Client: The target is the cysteine-rich CPCC domain-containing protein.

Target sequence: MFSVIRNLFKRKPMWYSPEDPTPRVKCECCEYISIAESGNYLICPVCFWEDEGTGWELDEPSGANHGLTIRQGRENFHKYGASESKMVKNVISVEERNNYEYRPDENTL

Starting nanobody, numbered sequentially along its chain: QLQLVESGGGLVQAGGSMRLSCAASRNADLGYVGWHRQAPGKQRELVAKIVKGTPYYADSVKGRFTISRDNTKNTVYLQMNSLKVEDTAVYYCAAFLREFISNYWGQGTQVTVSS

Structure prediction before any mutation:
């Protein structure tokens, strides 16, 4: 209800995207800061993972990502450069990744 | 800038069929197009998508829903058969354009399945 009320104050646009598209959120699959919002099913341009938000376990299947887990997506990204091998041609180039910050979980100091 | 306009929603009896349409405002490389839905009090969820010509479906709609695309009309369709009350939701068309590295959503169309 309240999200509907917020949307009613805008003219109904023919489309919707984040008001501020600046990457601010880590994609759980590739671990780049590559998406603007968490939990809104935005497609990560680096790996093509469809973001379902934070709080997922590494081995929990993702419906939006065809039953893949975050762990499997990370393995695929390392191996192929995308969340799945089929997505490789949909992602930005390796050079374009330099426009994004890489922030992996593996830094445990 | 891309605009997506959903149409075809409405009221339908359980067991019935309905087709949703999503018209894109311009000829663009829609390497990703899809449908999501949000039922009252629930999170938005993927329903179906086409990525590089390959369709994908949520388990809850497999065998009942079919996504398709008419590139000559820049339009994506969702054919929904054997509708259930649980399919009641606002359905959103979504696209990702690699050209602009940008995500787009339509305004949504209401589908109500009555028992």
């Amino acid at each position: 209800m309240f999200s509907v009320i917020r949307n009613l104050f805008k003219r109904k646009p023919m489309w919707y995207s984040p008001e501020d598209p600046t990457p601010r959120v880590k994609c759980e699959c590739c671990e780049y800061i590559s998406i603007a919002e968490s939990g809104n099913y935005l497609i990560c341009p680096v790996c093509f993972w469809e973001d379902e938000g934070t709080g997922w376990e590494l081995d929990e299947p993702s419906g939006a990502n065809h039953g893949l887990t975050i762990r499997q997506g990370r393995e695929n990204f390392h191996k192929y450069g995308a969340s799945e091998s089929k997505m490789v041609k949909n992602v930005i180039s390796v050079e374009e990744r330099n426009n994004y910050e890489y922030r992996p979980d593996e830094n445990t100091l | 800038q891309l605009q997506l306009v959903e149409s075809g929603g409405g009221l339908v009896q359980a067991g019935g069929s309905m087709r949703l349409s999503c018209a894109a405002s311009r000829n663009a490389d829609l390497g990703y197009v899809g449908w999501h839905r949000q039922a009252p009090g629930k999170q938005r969820e993927l329903v179906a998508k086409i990525v590089k010509g390959t369709p994908y479906y949520a388990d809850s709609v497999k065998g009942r829903f079919t996504i398709s695309r008419d590139n000559t009309k820049n339009t994506v369709y969702l054919q929904m058969n054997s509708l259930k009350v649980e399919d009641t939701a606002v359905y959103y068309c979504a696209a990702f354009l690699r050209e602009f590295i940008s995500n787009y959503w339509g305004q949504g169309t209401q589908v109500t399945v009555s028992s």

Consultant: Every structure and binding outcome here is a computed prediction rather than a measurement.

Client: In the first round, does glycine in place of the binder's Arg98 help or hurt?

Consultant: It hurts predicted binding. This CDR3 arginine only grazes the target's Lys89 and Asn90, yet with glycine the binder has no reliable placement. Such light contacts don't explain the loss. Arg98 stays.

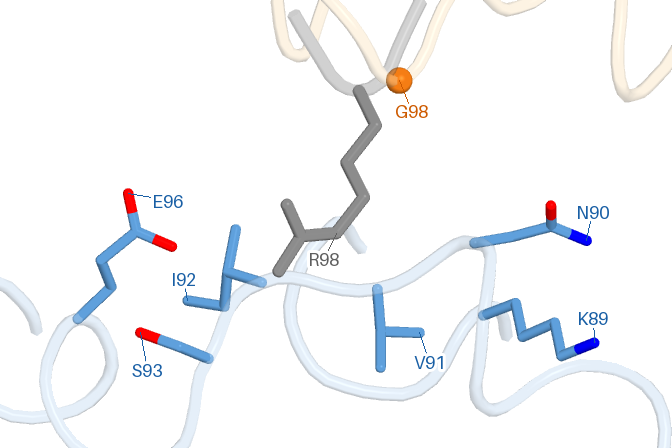
Glycine (orange) in place of Arg98 (gray), with target residues including Lys89 and Asn90 in blue. Each close-up shows one of several predicted models, with close polar atoms joined by dashes; the description keeps to bonds found in a majority of the models.

Client: Tell me whether lysine in place of Tyr32 gains or loses affinity.

Consultant: It loses a great deal of predicted affinity. Tyr32, in CDR1, rests against the target's Ile43 and Phe48 and hydrogen-bonds to its Glu50. Lysine could in principle pair with that glutamate, but no convincing complex emerges, suggesting that charge cannot stand in for the ring and hydroxyl.

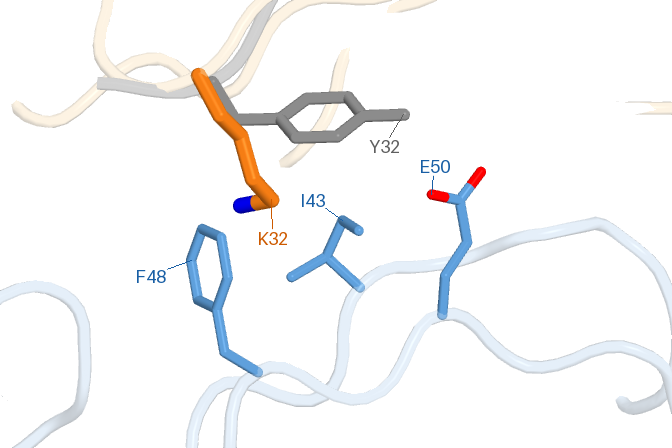
Lysine in place of Tyr32, overlaid on the earlier pose beside target Ile43, Phe48 and Glu50.

Client: Is tyrosine in place of Ile101 likely to make the binder stickier?

Consultant: Yes, it is predicted to be much stickier. In CDR3, isoleucine touches the target's Pro45, whereas tyrosine lies against its Asn90, Val91 and Ile92. The larger ring probably covers enough new surface to outweigh some packing lost elsewhere, on target Phe48 and Tyr41. This becomes the best design so far.

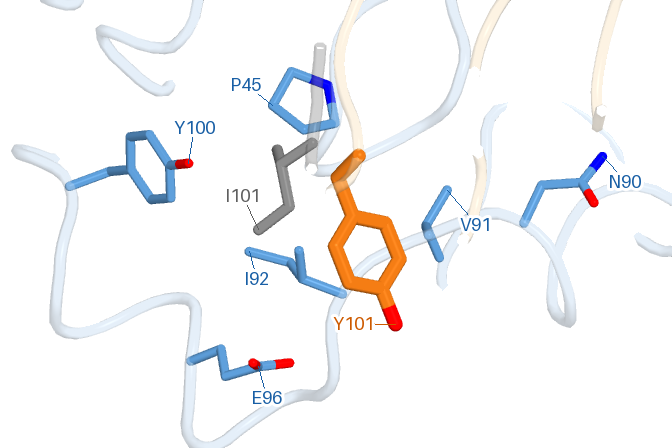
Tyrosine in place of Ile101, with target residues including Pro45, Asn90, Val91 and Ile92.

Client: Building on that, what's the binding verdict on tryptophan in place of Phe96?

Consultant: Unfavorable: far weaker predicted binding. Phe96, in CDR3, sits on a hydrophobic patch formed by the target's Ile43, Pro45 and Phe48. Tryptophan leaves the binder's position uncertain, perhaps because its double ring is too bulky.

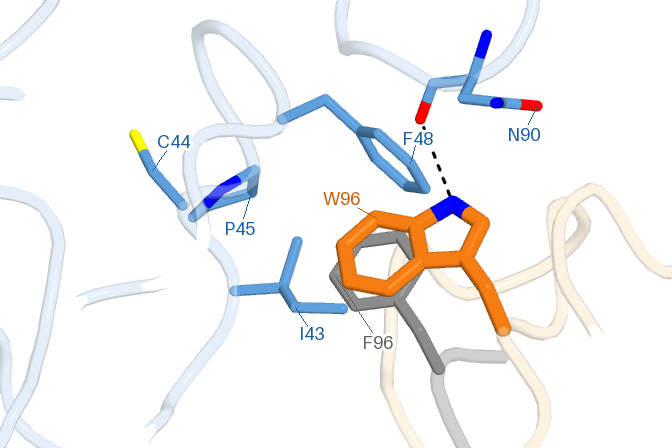
Tryptophan in place of Phe96, near target Ile43, Pro45 and Phe48.

Client: My colleague thinks arginine in place of Gly31 binds more poorly than the best design so far. Is that true?

Consultant: Yes, far more poorly in the prediction. This CDR1 glycine hardly reaches the target's Phe48 and Asn90. Arginine packs against both, and binder Lys52 gains a hydrogen bond to the backbone of target Lys86. However, binder Arg98 loses its bond to Asn90, so the long side chain may disturb its neighbors.

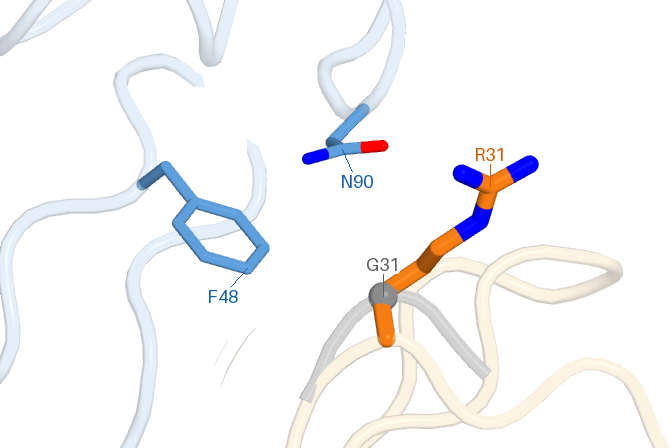
Arginine in place of Gly31, beside target Phe48 and Asn90.

Client: Quick check on tryptophan in place of Tyr32: gain, loss, or wash?

Consultant: A large predicted loss. Tyrosine here packs against the target's Ile43 and Glu50 and hydrogen-bonds to the latter. Tryptophan yields no dependable arrangement, so an aromatic ring alone seems insufficient.

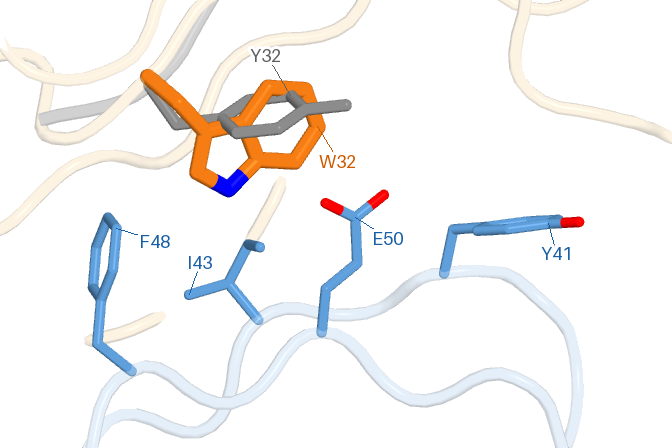
Tryptophan in place of Tyr32, overlaid on the earlier pose near target Tyr41, Ile43, Phe48 and Glu50.

Client: Does glycine in place of Asn103 help or hurt?

Consultant: It hurts modelled binding badly. Asn103, in CDR3, nestles against the target's Leu42 and Ile43 and hydrogen-bonds to the Ile43 backbone. Glycine merely brushes target Pro45, and the binder sits differently, suggesting that the amide is an anchor.

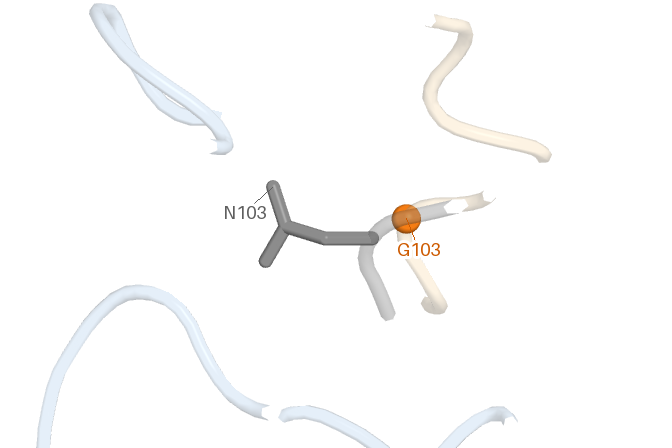
Glycine in place of Asn103, with the earlier binder overlaid on the variant's pose.

Client: Tell me whether arginine in place of Phe96 gains or loses affinity.

Consultant: Predicted affinity falls sharply. Phenylalanine's fit against the target's Ile43, Pro45 and Phe48 gives way to an uncertain complex. Burying a charge on that nonpolar patch is probably costly.

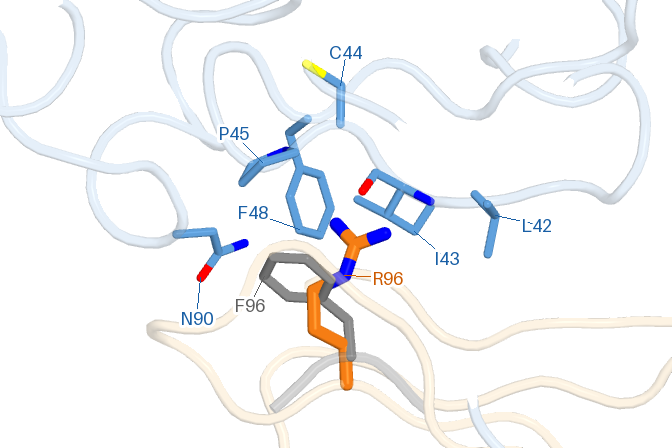
Arginine in place of Phe96, overlaid on the earlier pose near target Ile43, Pro45 and Phe48.

Client: Is asparagine in place of Lys52 likely to make the binder stickier?

Consultant: Yes, it is expected to be stickier. The CDR2 lysine only skims the target's Lys86, Met87 and Asn90. Asparagine hydrogen-bonds to the Lys86 backbone and to Asn90, and leans on target Lys89. A short, neutral amide plausibly suits this lysine-bearing helical stretch better than another positive charge. Asn52 is carried forward.

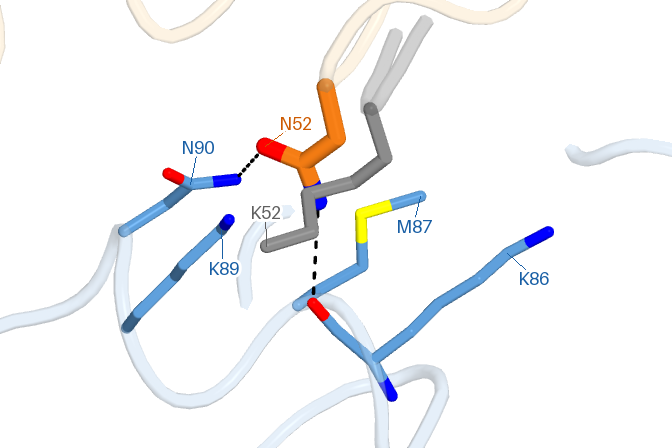
Asparagine in place of Lys52, with target Lys86, Met87, Lys89 and Asn90.

Client: What's the verdict on glutamate in place of Gly31?

Consultant: Unfavorable: much weaker computed binding. Glycine at least grazes the target's Phe48 and Asn90, while glutamate finds no lasting partner. Binder Tyr101 also comes off Asn90, and binder Trp105 loses a backbone hydrogen bond with target Tyr16.

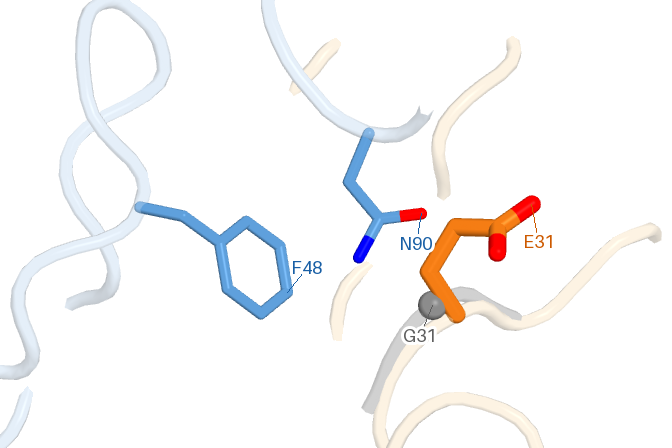
Glutamate in place of Gly31, beside target Phe48 and Asn90.

Client: My colleague expects arginine in place of Tyr56 to weaken binding. Do you agree?

Consultant: Yes, the predicted weakening is large. Tyr56, in CDR2, lies against the target's His66 and hydrogen-bonds to its Lys86. With arginine, no trustworthy binding mode appears. Losing the ring and bringing a positive charge near Lys86 may both contribute.

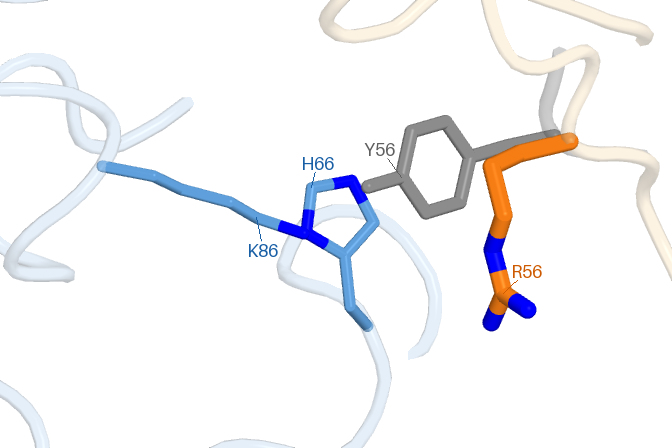
Arginine in place of Tyr56, overlaid on the earlier pose beside target His66 and Lys86.

Client: Methionine in place of Asn103: gain, loss, or wash?

Consultant: A large computed loss. Methionine still touches the target's Ile43 but gives up the hydrogen bond to its backbone and the contact with Leu42. Binder Phe96 also leaves target Pro45, and binder Trp105 loses its backbone bond with target Tyr16.

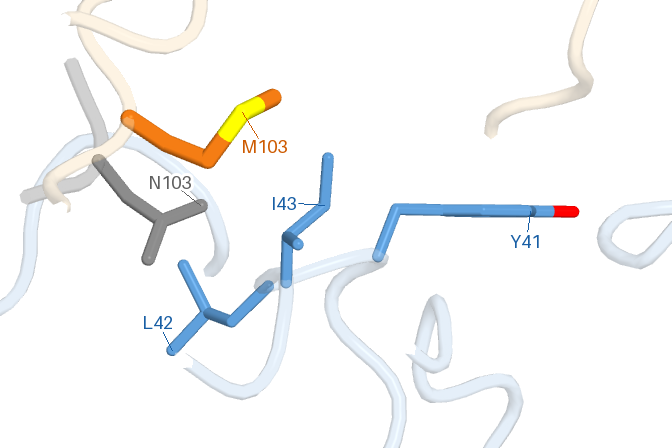
Methionine in place of Asn103, with target Tyr41, Leu42 and Ile43.

Client: Does tyrosine in place of Arg98 help or hurt?

Consultant: It hurts, according to the prediction. Arginine here rests on the target's Asn90, close to the like charge of its Lys89. Tyrosine removes that charge, contacts target Phe48 and Asn90, and hydrogen-bonds to Asn90. But binder Tyr101 loses its own Asn90 contact, so the rings may compete.

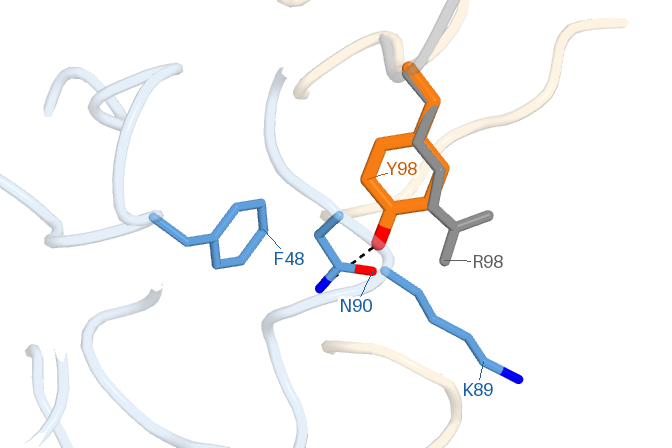
Tyrosine in place of Arg98, near target Phe48, Lys89 and Asn90.

Client: Tell me whether leucine in place of Asn103 gains or loses affinity.

Consultant: It loses heavily in predicted affinity. Leucine resembles asparagine in size, but its side chain cannot hydrogen-bond and only brushes the target's Tyr41 and Ile43. The binder shifts, losing contacts from its Phe96, Tyr101 and Trp105. Together with glycine and methionine, this points to the amide's bond with the target backbone.

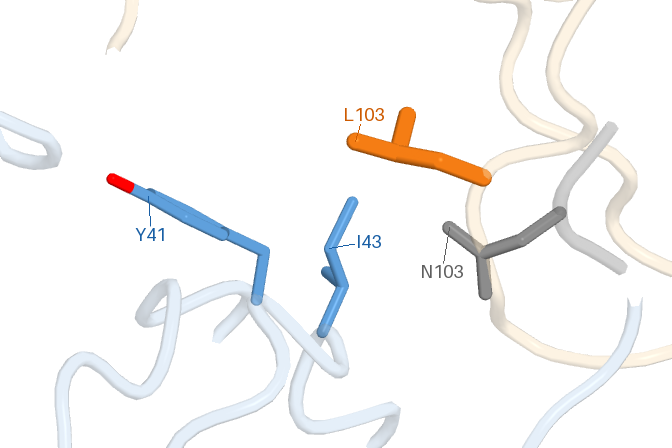
Leucine in place of Asn103, with the earlier binder overlaid on the variant's pose near target Tyr41 and Ile43.

Client: Is tyrosine in place of Val51 likely to make the binder stickier?

Consultant: No, it is predicted to be far less sticky. This CDR2 valine fits against the target's Phe48 and Met87. Tyrosine keeps Met87 and hydrogen-bonds to target Asn90, but the binder shifts, perhaps to accommodate the ring. Its Tyr32 stops packing against target Glu50, and its Arg44 and Asn52 lose hydrogen bonds to target Tyr41 and Lys86, respectively.

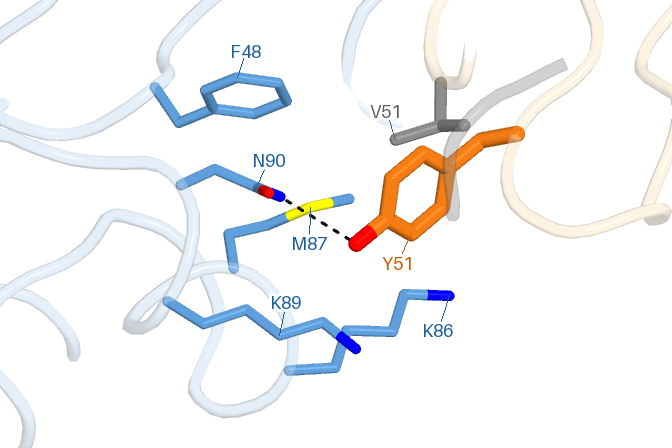
Tyrosine in place of Val51, with target residues including Phe48, Met87 and Asn90.

Client: What's the verdict on tyrosine in place of Gly31?

Consultant: Unfavorable: far weaker modelled binding. Tyrosine presses on the target's Asn90, which glycine scarcely reaches. Meanwhile, binder Arg44 loses its backbone hydrogen bond to target Tyr41, and binder Lys49 stops packing against target His66. The bulk may unsettle the wider interface.

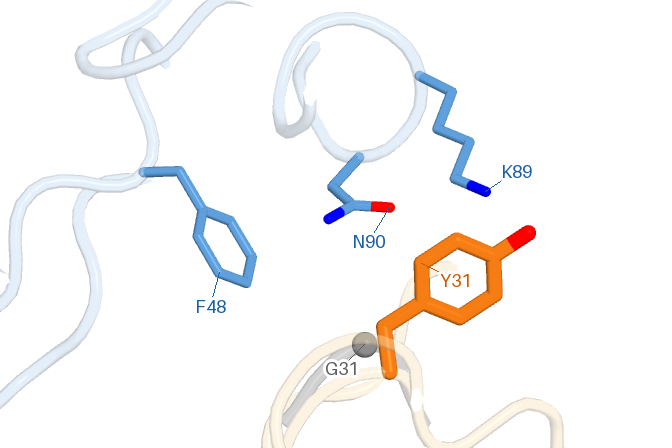
Tyrosine in place of Gly31, near target Phe48, Lys89 and Asn90.

Client: My colleague thinks proline in place of Gly31 binds more poorly. Is that so?

Consultant: No, it is predicted to bind more strongly. Proline turns glycine's glancing contact with the target's Phe48 and Asn90 into real packing. Its compact ring may fill the gap while stiffening CDR1. Pro31 joins the best design so far.

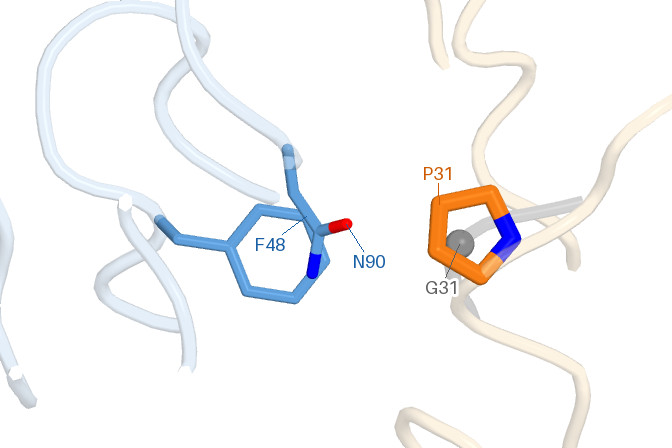
Proline in place of Gly31, beside target Phe48 and Asn90.

Client: Quick check on isoleucine in place of Phe96: gain, loss, or wash?

Consultant: A large predicted loss. Isoleucine keeps the target's Ile43 but misses its Pro45 and Phe48. Binder Tyr32 and Asn52 gain some packing, while Pro31 and Asn103 lose some. With tryptophan and arginine also faring poorly, this patch seems to need phenylalanine's shape as well as its hydrophobicity.

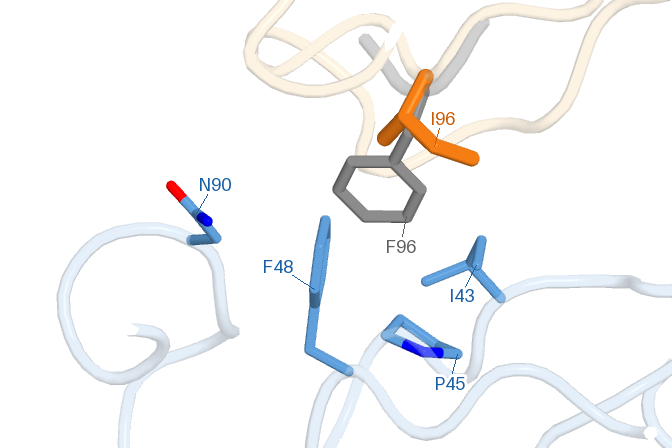
Isoleucine in place of Phe96, with target Ile43, Pro45, Phe48 and Asn90.

Client: Does glutamine in place of Pro31 help or hurt?

Consultant: It hurts predicted binding greatly. Like proline, glutamine contacts the target's Phe48 and Asn90, but binder Arg98 loses its hydrogen bond to Asn90, as in the round with arginine here. Compactness or rigidity probably matters more than simply touching those residues.

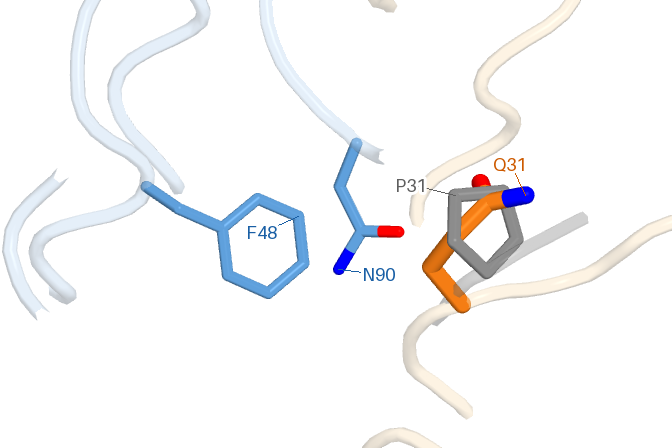
Glutamine in place of Pro31, beside target Phe48 and Asn90.

Client: Which design ranks best overall?

Consultant: The one carrying the replacements Pro31, Asn52 and Tyr101, which is predicted to bind far better than the start.

Its sequence: QLQLVESGGGLVQAGGSMRLSCAASRNADLPYVGWHRQAPGKQRELVAKIVNGTPYYADSVKGRFTISRDNTKNTVYLQMNSLKVEDTAVYYCAAFLREFYSNYWGQGTQVTVSS

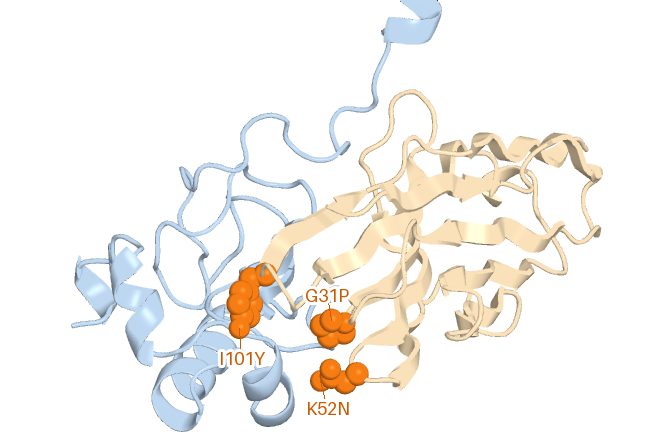
The final complex, with the target pale blue, the binder pale orange and the replaced side chains as orange spheres.

Client: What does this target want from a binder?

Consultant: Around the target's strands, the predictions favor keeping binder Phe96 on the Ile43, Pro45 and Phe48 patch, binder Asn103 bonded to the Ile43 backbone, and binder Tyr32 bonded to Glu50. Binder Lys49 forms a salt bridge with that glutamate, though no round tests it.

Toward the target's stretch from Lys86 to Ile92, they favor a binder with compact proline at 31, small hydrophobic valine at 51, a neutral amide at 52, tyrosines at 56 and 101, and a hydrogen-bonding arginine at 98.

They disfavor long or bulky side chains at binder positions 31 and 51, positive charges replacing the rings at 32, 56 and 96, tryptophan at 32 or 96, and losing the amide at 103. A new contact is best judged alongside whatever it costs the rest of the interface.